A phenylalanine on one of the target's helices, flanked in sequence by a proline and a leucine, offers its ring to two helices of a small binder. The target is a nucleotidyltransferase domain-containing protein from Chloroflexota, possibly just one domain of it, and the binder has 83 residues.

Target sequence: MNRDKLWARLRAIAQRIRAAHSGVQDVRVFGSIARGDHVGTSDVDILIILTDAPEQNLPADRIERSLLFYRYFDLPIGVDLLVYTASELEHKTPFLSRIYAESIPL

Starting binder: QSFRDALAELIRRLPDRQRRRRAEFYREEIEERINASDLPPEEKEAERRRAFRRLFFQIALAVDYPDSGADEAFDRFYDLLSQ

Modelled complex:
Amino acid sequence: MNRDKLWARLRAIAQRIRAAHSGVQDVRVFGSIARGDHVGTSDVDILIILTDAPEQNLPADRIERSLLFYRYFDLPIGVDLLVYTASELEHKTPFLSRIYAESIPL
Amino acid sequence: QSFRDALAELIRRLPDRQRRRRAEFYREEIEERINASDLPPEEKEAERRRAFRRLFFQIALAVDYPDSGADEAFDRFYDLLSQ
């Protein structure tokens, strides 16, 4: 899948996610795609940021939340998801700070 | 520095003994499953990288380590994902 088609698919997926979940504050790409060094078999790395008061039907457990959002990514390449509330992301560990800083909104 | 070595180091730095044991169990299960598969060697290595990458993000989601010594190990592993 070429780069322009991948970006278009990711933006469409992000729109579907925001439309389906009012508690989603932001959907961002990070990793190789955001840095512009994606190669054809590279995974797509996604960061989803929730409001601190997400929808009542979203799981409290972060792993279960990520599993719920995986269904939107009908792509021929691998996808890894990080899903945090805004407060969880504000812990500002070096790891999370780097991911947010390099990420690009969809 | 191998992807496997970096993941083993990350797991050793987790402060919670129970989380270390569970993460070690999942890492070993991934190795056993992939080693037993019929994939050619290069495809086994690609699948290990993909599976360990997924395990890494699951560990990141499961833990709250803003001030733990594990932050450096998370950063190191993430650097290897960029290679």
């Amino acid at each position: 899948m070429n780069r322009d088609k991948l970006w278009a698919r990711l933006r469409a997926i992000a729109q579907r996610i925001r439309a389906a979940h009012s508690g989603v504050q932001d959907v961002r790409v990070f990793g190789s795609i955001a840095r512009g060094d994606h190669v054809g078999t590279s995974d797509v790395d996604i960061l989803i940021i929730l409001t601190d008061a997400p929808e009542q039907n979203l799981p409290a457990d972060r792993i279960e939340r990520s599993l719920l959002f995986y269904r939107y990514f009908d792509l021929p390449i691998g996808v890894d998801l990080l899903v945090y509330t805004a407060s969880e992301l504000e812990h500002k560990t070096p790891f999370l700070s780097r991911i947010y800083a390099e990420s690009i909104p969809l | 520095q191998s992807f496997r070595d970096a993941l083993a180091e990350l797991i050793r730095r987790l402060p919670d003994r129970q989380r270390r044991r569970r993460a070690e169990f999942y890492r070993e299960e991934i190795e056993e499953r992939i080693n037993a598969s019929d994939l050619p060697p290069e495809e086994k290595e690609a699948e290990r990288r993909r599976a360990f990458r997924r395990l890494f993000f699951q560990i990141a989601l499961a833990v709250d380590y803003p001030d733990s010594g594990a932050d450096e190990a998370f950063d190191r592993f993430y650097d290897l994902l960029s290679q």

Every structure and outcome here is computed with a structural model, so the effects are plausible predictions that no experiment has checked.

That phenylalanine is the target's F95, and the binder's F56, F74, D75 and Y78 all rest against it. The binder's third helix also crosses target strands carrying D45, D80, L82 and Y84, then leads through a loop near target R62 into the fourth helix. Each design mutates the current lead, initially the starting binder, and is compared with it. Mutations carry forward only when a design takes the lead.

With F57E and S82P, predicted binding is far weaker, and the model cannot place the binder reliably. The binder's F57, in helix 3, had lain against target F30, D80 and L82, so glutamate puts a negative charge beside an aspartate. Proline at the end of helix 4 removes the serine's hydrogen bond to target R35. Either could be responsible.

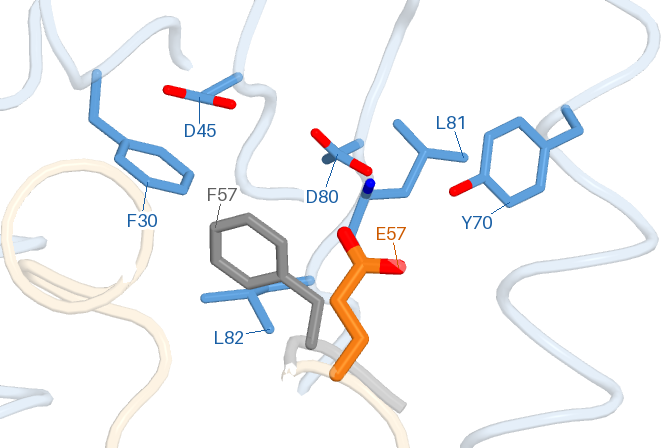
F57E overlaid on the earlier pose near target F30, D80 and L82, with the old side chain gray, the new one orange and target residues blue. Here and below, any dashes link polar atoms that lie close in one sampled model; the description keeps to bonds found in a majority of the models.

R54H, A60V and D64P together send computed binding sharply down, leaving no trustworthy pose. The binder's R54 only grazed the target, A60 hydrogen-bonded to target Y84 through the backbone, and the loop residue D64 formed a salt bridge with target R62. Proline removes that charge and constrains the loop, a plausible cause that this combination cannot isolate.

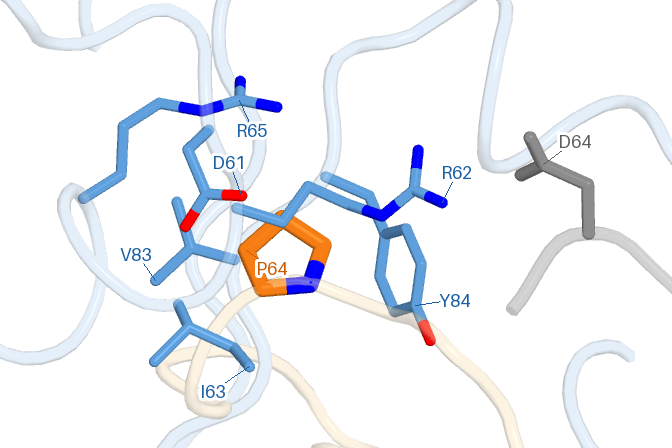
D64P overlaid on the earlier pose, near target R62, I63 and Y84.

The design with R53E, A62E and Y78H is much less likely to bind, by the model. Its position is uncertain, but the old contacts suggest why. The binder's R53 paired with target D43, D45 and D80, which should repel a glutamate. Histidine shrinks the binder's Y78 ring, which lay among target F30, F95, R98, I99 and E102. Binder A62 was peripheral.

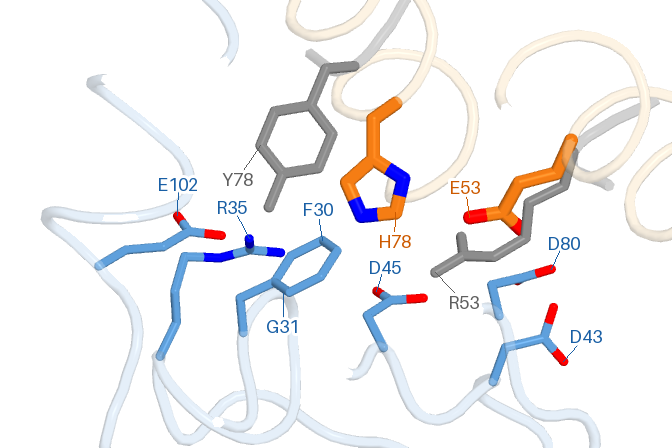
Y78H and R53E overlaid on the earlier pose, with target F30, E102, D43, D45 and D80.

Combining R53K, L61W and D64F makes the modelled interface deteriorate badly, with no dependable placement. Lysine keeps the positive charge facing the target's aspartates. Tryptophan, however, may overfill the space that binder L61 occupied among target R62, I63, L82 and Y84, and phenylalanine cannot reproduce the salt bridge to target R62.

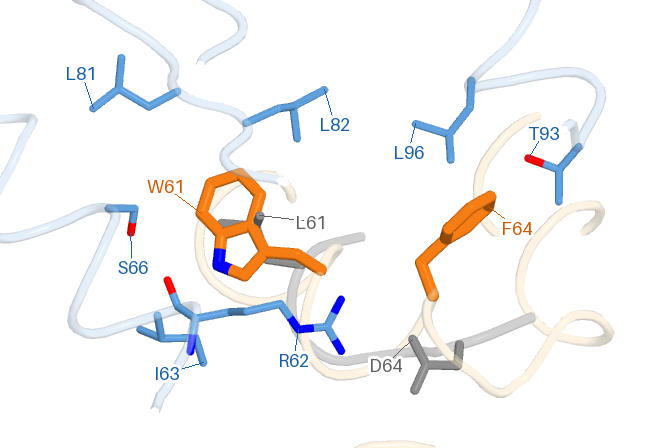
L61W and D64F near target R62, I63 and L82.

V63L with D64P is inferior by the score, and the pose is again uncertain. Both sit in the binder's loop, where V63 made a backbone hydrogen bond and D64 a salt bridge to target R62. Leucine could in principle keep a backbone bond, so suspicion falls on the proline, although the two mutations are not separated.

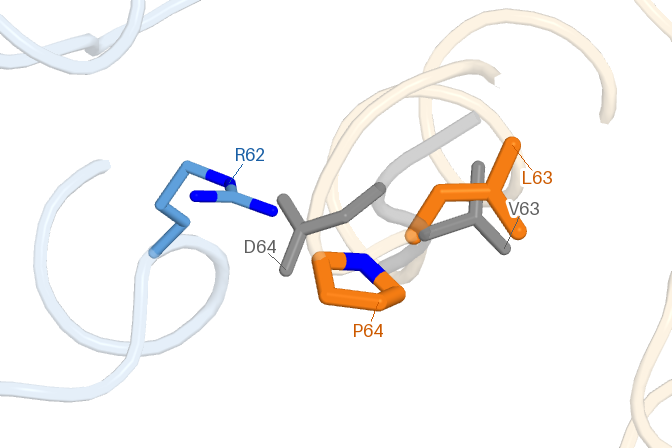
D64P and V63L beside target R62.

F57M alone makes predicted binding much weaker, and no convincing complex emerges. Methionine is hydrophobic, but it is flexible and lacks a flat face. The surface formed by target F30, D80 and L82 therefore seems to need the shape of an aromatic ring as well as its nonpolar character.

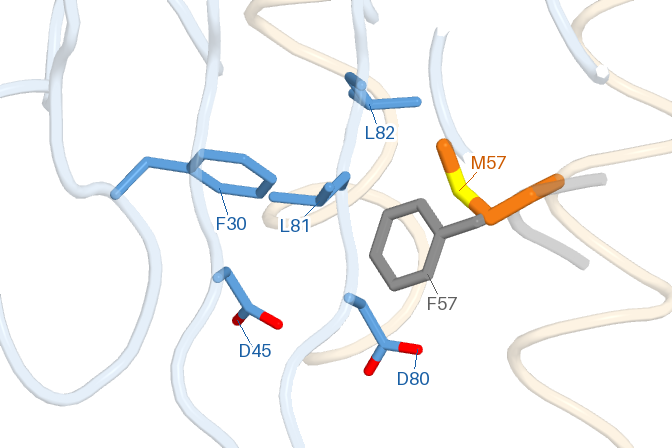
F57M overlaid on the earlier pose, near target F30, D80 and L82.

For Y78F, computed binding drops steeply and the model loses confidence in the arrangement. This helix 4 mutation keeps the ring and removes only the hydroxyl, which had hydrogen-bonded to target E102. That bond probably helps hold the ring in place against target F30, F95 and I99.

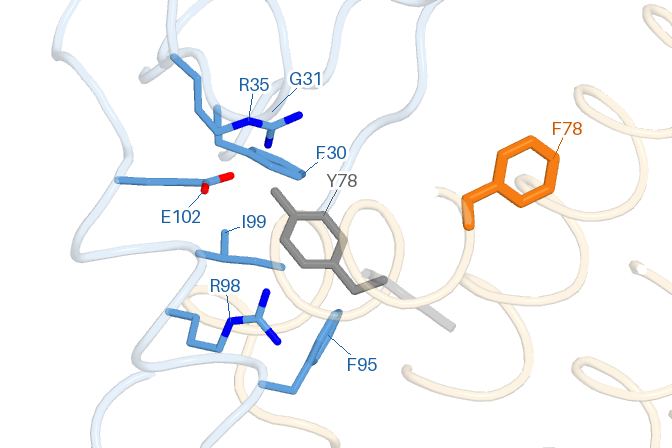
Y78F overlaid on the earlier pose, among target F30, F95, I99 and E102.

Y65A leaves predicted binding about the same, and the current lead stays. This loop tyrosine only brushed target T93, and alanine makes no consistent contact. Elsewhere, binder D71 loses its touch on target T93 and binder S82 its hydrogen bond to target R35, so these contacts appear dispensable.

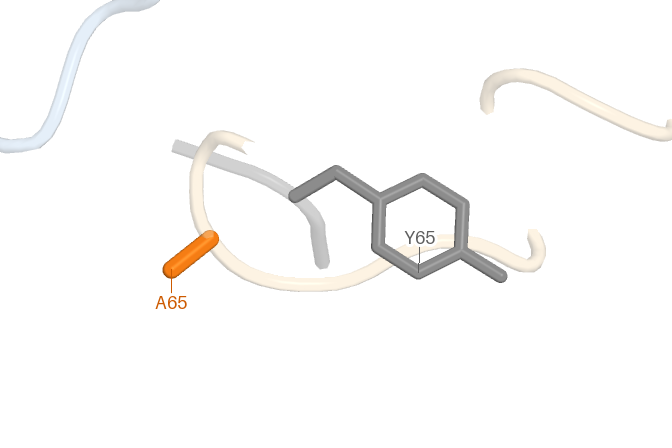
Y65A with the old binder overlaid on the new pose, and no target residue near enough to draw.

With R54T, F57L and D79N, the design is far inferior by the score and has no settled pose. Binder R54 had little contact to lose. Leucine removes the ring facing target F30 and L82, echoing the methionine result, while asparagine removes the charge that paired binder D79, in helix 4, with target R98.

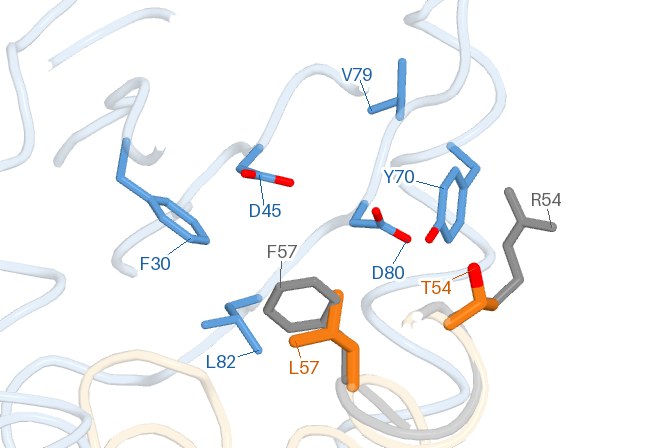
F57L and R54T overlaid on the earlier pose, near target F30, Y70, D80 and L82.

R53Q, D71L and D79E yield far weaker predicted binding, with the binder's placement unresolved. Neutral glutamine cannot form salt bridges with target D43, D45 and D80, which is the most obvious cost. But leucine also changes the helix 4 residue resting on target T93 and P94, and glutamate lengthens the partner of target R98.

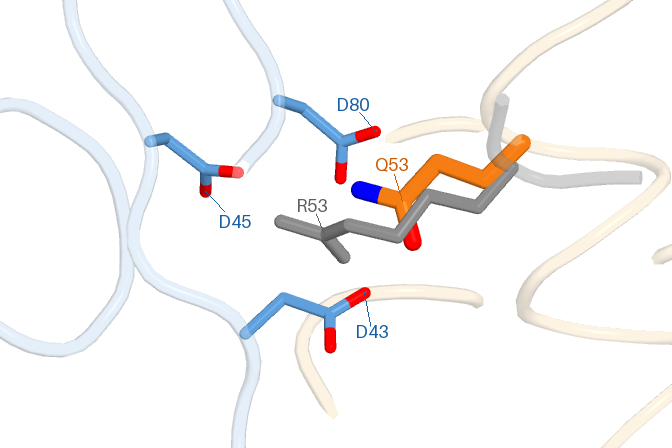
R53Q overlaid on the earlier pose, facing target D43, D45 and D80.

The modelled interface deteriorates greatly under R50I, D64R and F74W, and no reliable pose remains. Binder R50 only skimmed target D43. Arginine in the loop would set a positive charge against target R62, and tryptophan may be too large where binder F74 met target F95. Their shares of the loss are unknown.

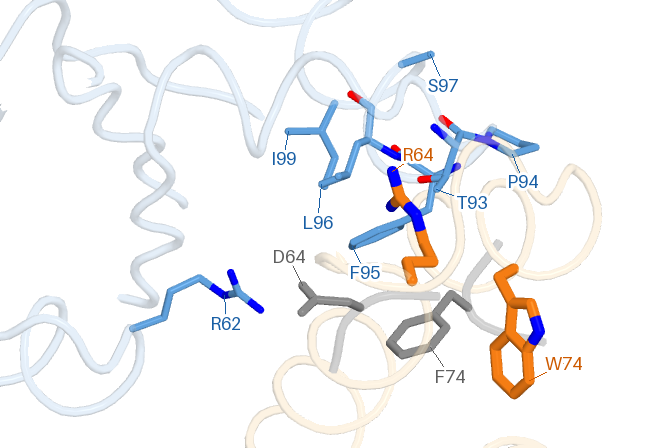
D64R and F74W overlaid on the earlier pose, near target R62, P94 and F95.

L61A by itself makes the binder much less likely to bind, by the model, which finds no clear position for it. Near the end of helix 3, the leucine filled the space among target R62, I63, L82 and Y84. Alanine could still make the backbone hydrogen bond to target R62, so the missing hydrophobic bulk is the likely explanation.

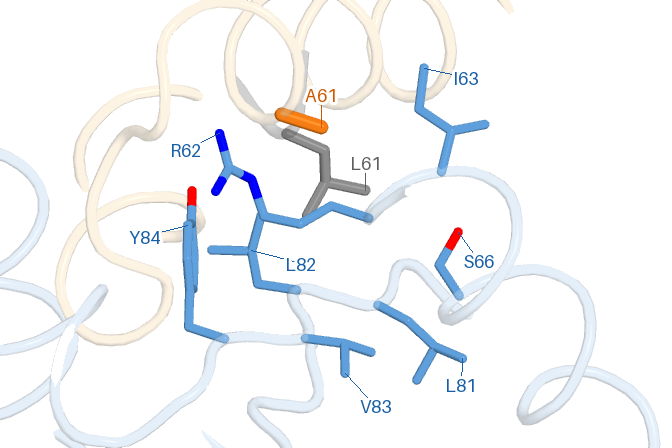
L61A overlaid on the earlier pose, among target R62, I63, L82 and Y84.

After S82Y, computed binding goes down a long way and the pose becomes doubtful. The serine hydrogen-bonded to target R35, but Y65A lost that bond with no evident cost. A large ring may crowd this end of helix 4, though the contacts do not establish that.

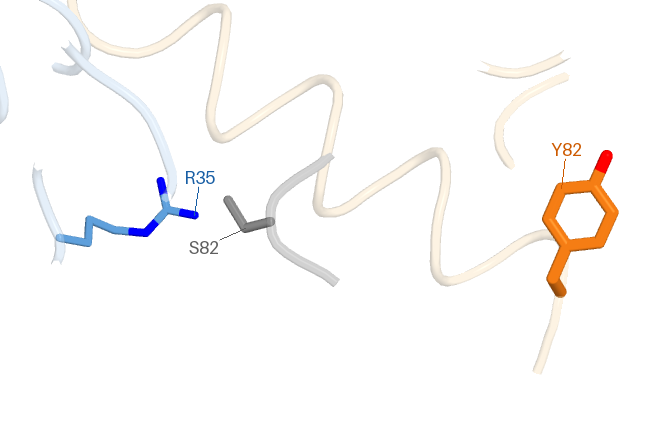
S82Y overlaid on the earlier pose, beside target R35.

R54D, F57L and A60V give a design that is greatly inferior by the score and cannot be positioned with confidence. The ring facing target F30 and L82 is gone again, which could suffice, and aspartate brings a negative charge near target D80. The valine's own effect beside target Y84 cannot be read from this mixture.

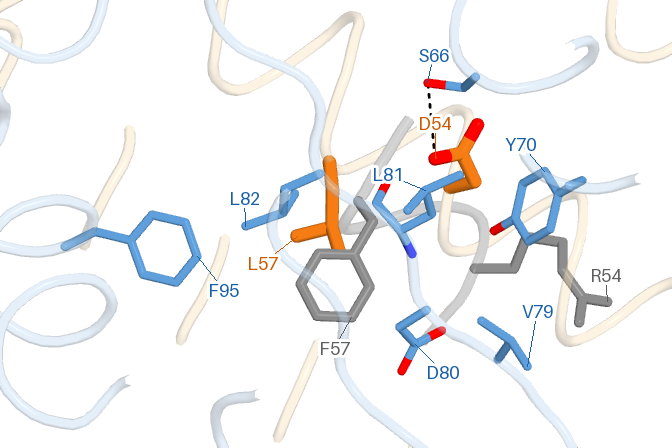
F57L and R54D near target Y70, D80 and L82.

With F56W, predicted binding is weaker and the binder's placement is unsure. The phenylalanine in helix 3 lay against target F95. Tryptophan preserves aromatic character, so its greater size or different shape probably fits this contact less well.

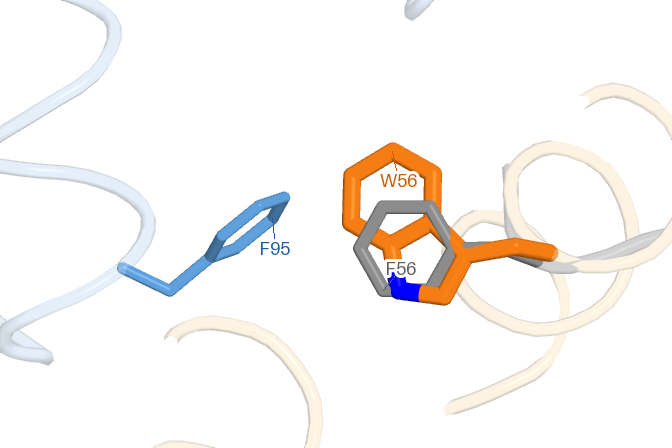
F56W beside target F95.

D75Q improves the modelled interface and becomes the current lead. The helix 4 aspartate touched target F95 and formed a salt bridge with target R98. Glutamine lies along target P94, F95 and R98, still hydrogen-bonding to the arginine. Binder D71 also gains a hydrogen bond to the backbone of target F95 while letting go of target T93. A longer, uncharged side chain seems to suit this partly nonpolar surface.

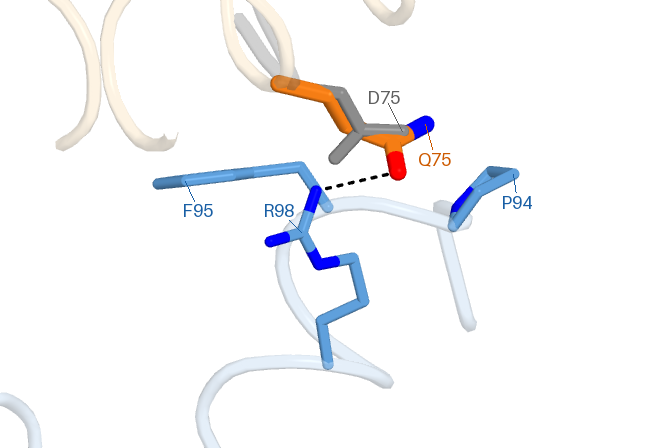
D75Q with target P94, F95 and R98.

Y65N and Q75L leave computed binding essentially level, so the glutamine version remains the current lead. In that lead, binder Y65 rests on target H91, which asparagine hardly reaches. Leucine keeps only the packing against target R98, and binder D71 reverts to its earlier contacts. The contacts do not explain why these losses cost so little, but they suggest that glutamine's hydrogen bond is not essential.

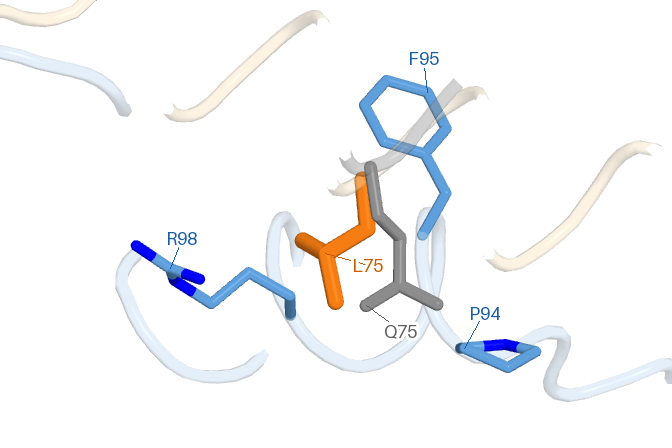
Q75L with target P94, F95 and R98.

With A60V and S82N, predicted binding is stronger, and both mutations enter the current lead. Valine keeps the backbone hydrogen bond to target Y84 and adds nonpolar contact with target L82 and F95. The binder's S82 had only a faint contact with target R35 in the previous lead, whereas asparagine rests against it and hydrogen-bonds to it. Binder R53 also settles against target D80. Either mutation could supply the gain, and the earlier losses involving A60V probably came from its companions.

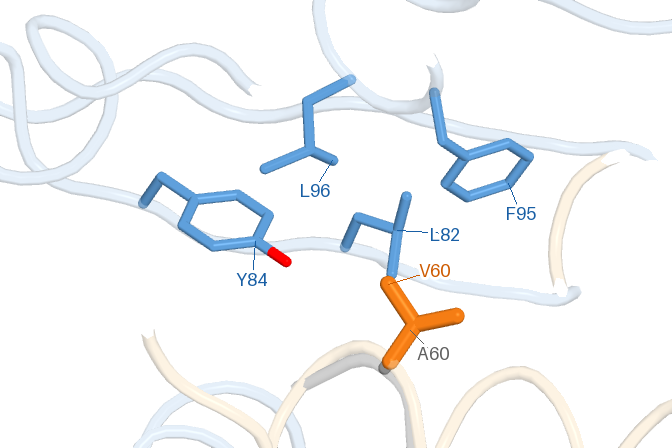
A60V among target L82, Y84, F95 and L96.

L10V, R53K and Q58L make the design more likely to bind, by the model, and it takes the lead. Binder position 10, in helix 1, has no regular target contact before or after. Lysine keeps salt bridges to target D45 and D80 but gives up target D43. Leucine sits against target I63, which the glutamine scarcely reached. That hydrophobic contact is an appealing explanation, though no mutation is isolated here.

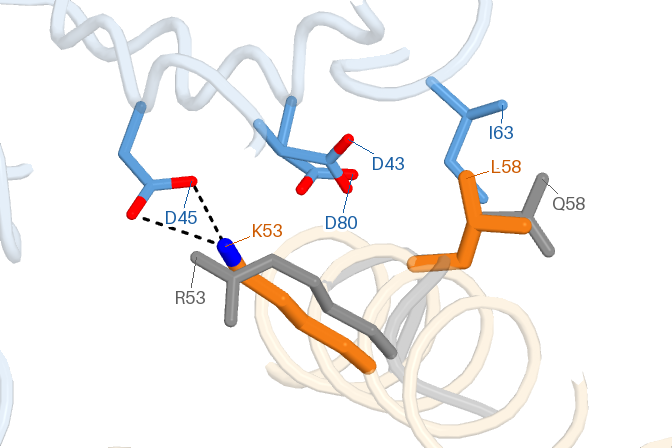
R53K and Q58L with target D43, D45, D80 and I63.

This is the best design overall, carrying L10V, R53K, Q58L, A60V, D75Q and S82N. Its predicted binding is far stronger than that of the starting binder, and the model is confident of its interface.

Final binder: QSFRDALAEVIRRLPDRQRRRRAEFYREEIEERINASDLPPEEKEAERRRAFKRLFFLIVLAVDYPDSGADEAFQRFYDLLNQ

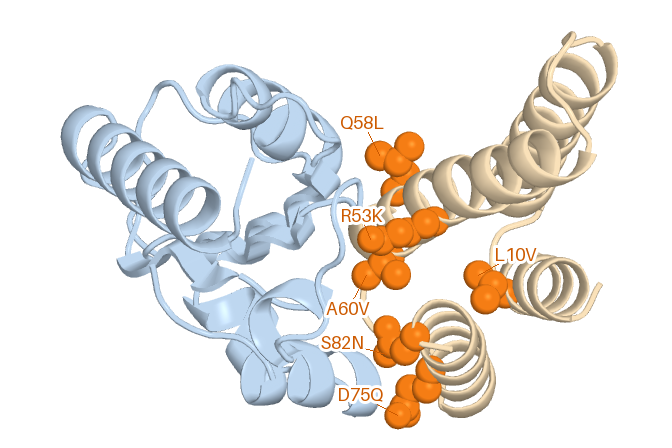
The whole final complex, with the target pale blue, the binder pale orange and side chains that differ from the start as orange spheres.

The predictions favor a closely fitted nonpolar center. The clearest needs on the binder are phenylalanine at 57 against target F30 and L82, leucine at 61 among target I63, L82 and Y84, and tyrosine at 78 with its hydroxyl reaching target E102. Around target F95, they favor phenylalanine at binder position 56 and an uncharged side chain such as glutamine at 75. The binder's F74, V60 and L58 extend this packing, though their individual contributions are untested.

At the edges, the predictions favor complementary polar groups, on evidence from combined mutations. These are a positive residue at binder position 53 for target D45 and D80, aspartates at 64 and 79 for target R62 and R98, and a compact polar residue at 82 for target R35. Binder position 65 is tolerant. The changes to avoid are removing the ring at 57, the bulk at 61 or the hydroxyl at 78, enlarging 56 or 82 to a big aromatic, and probably putting proline at 64 or placing like charges face to face.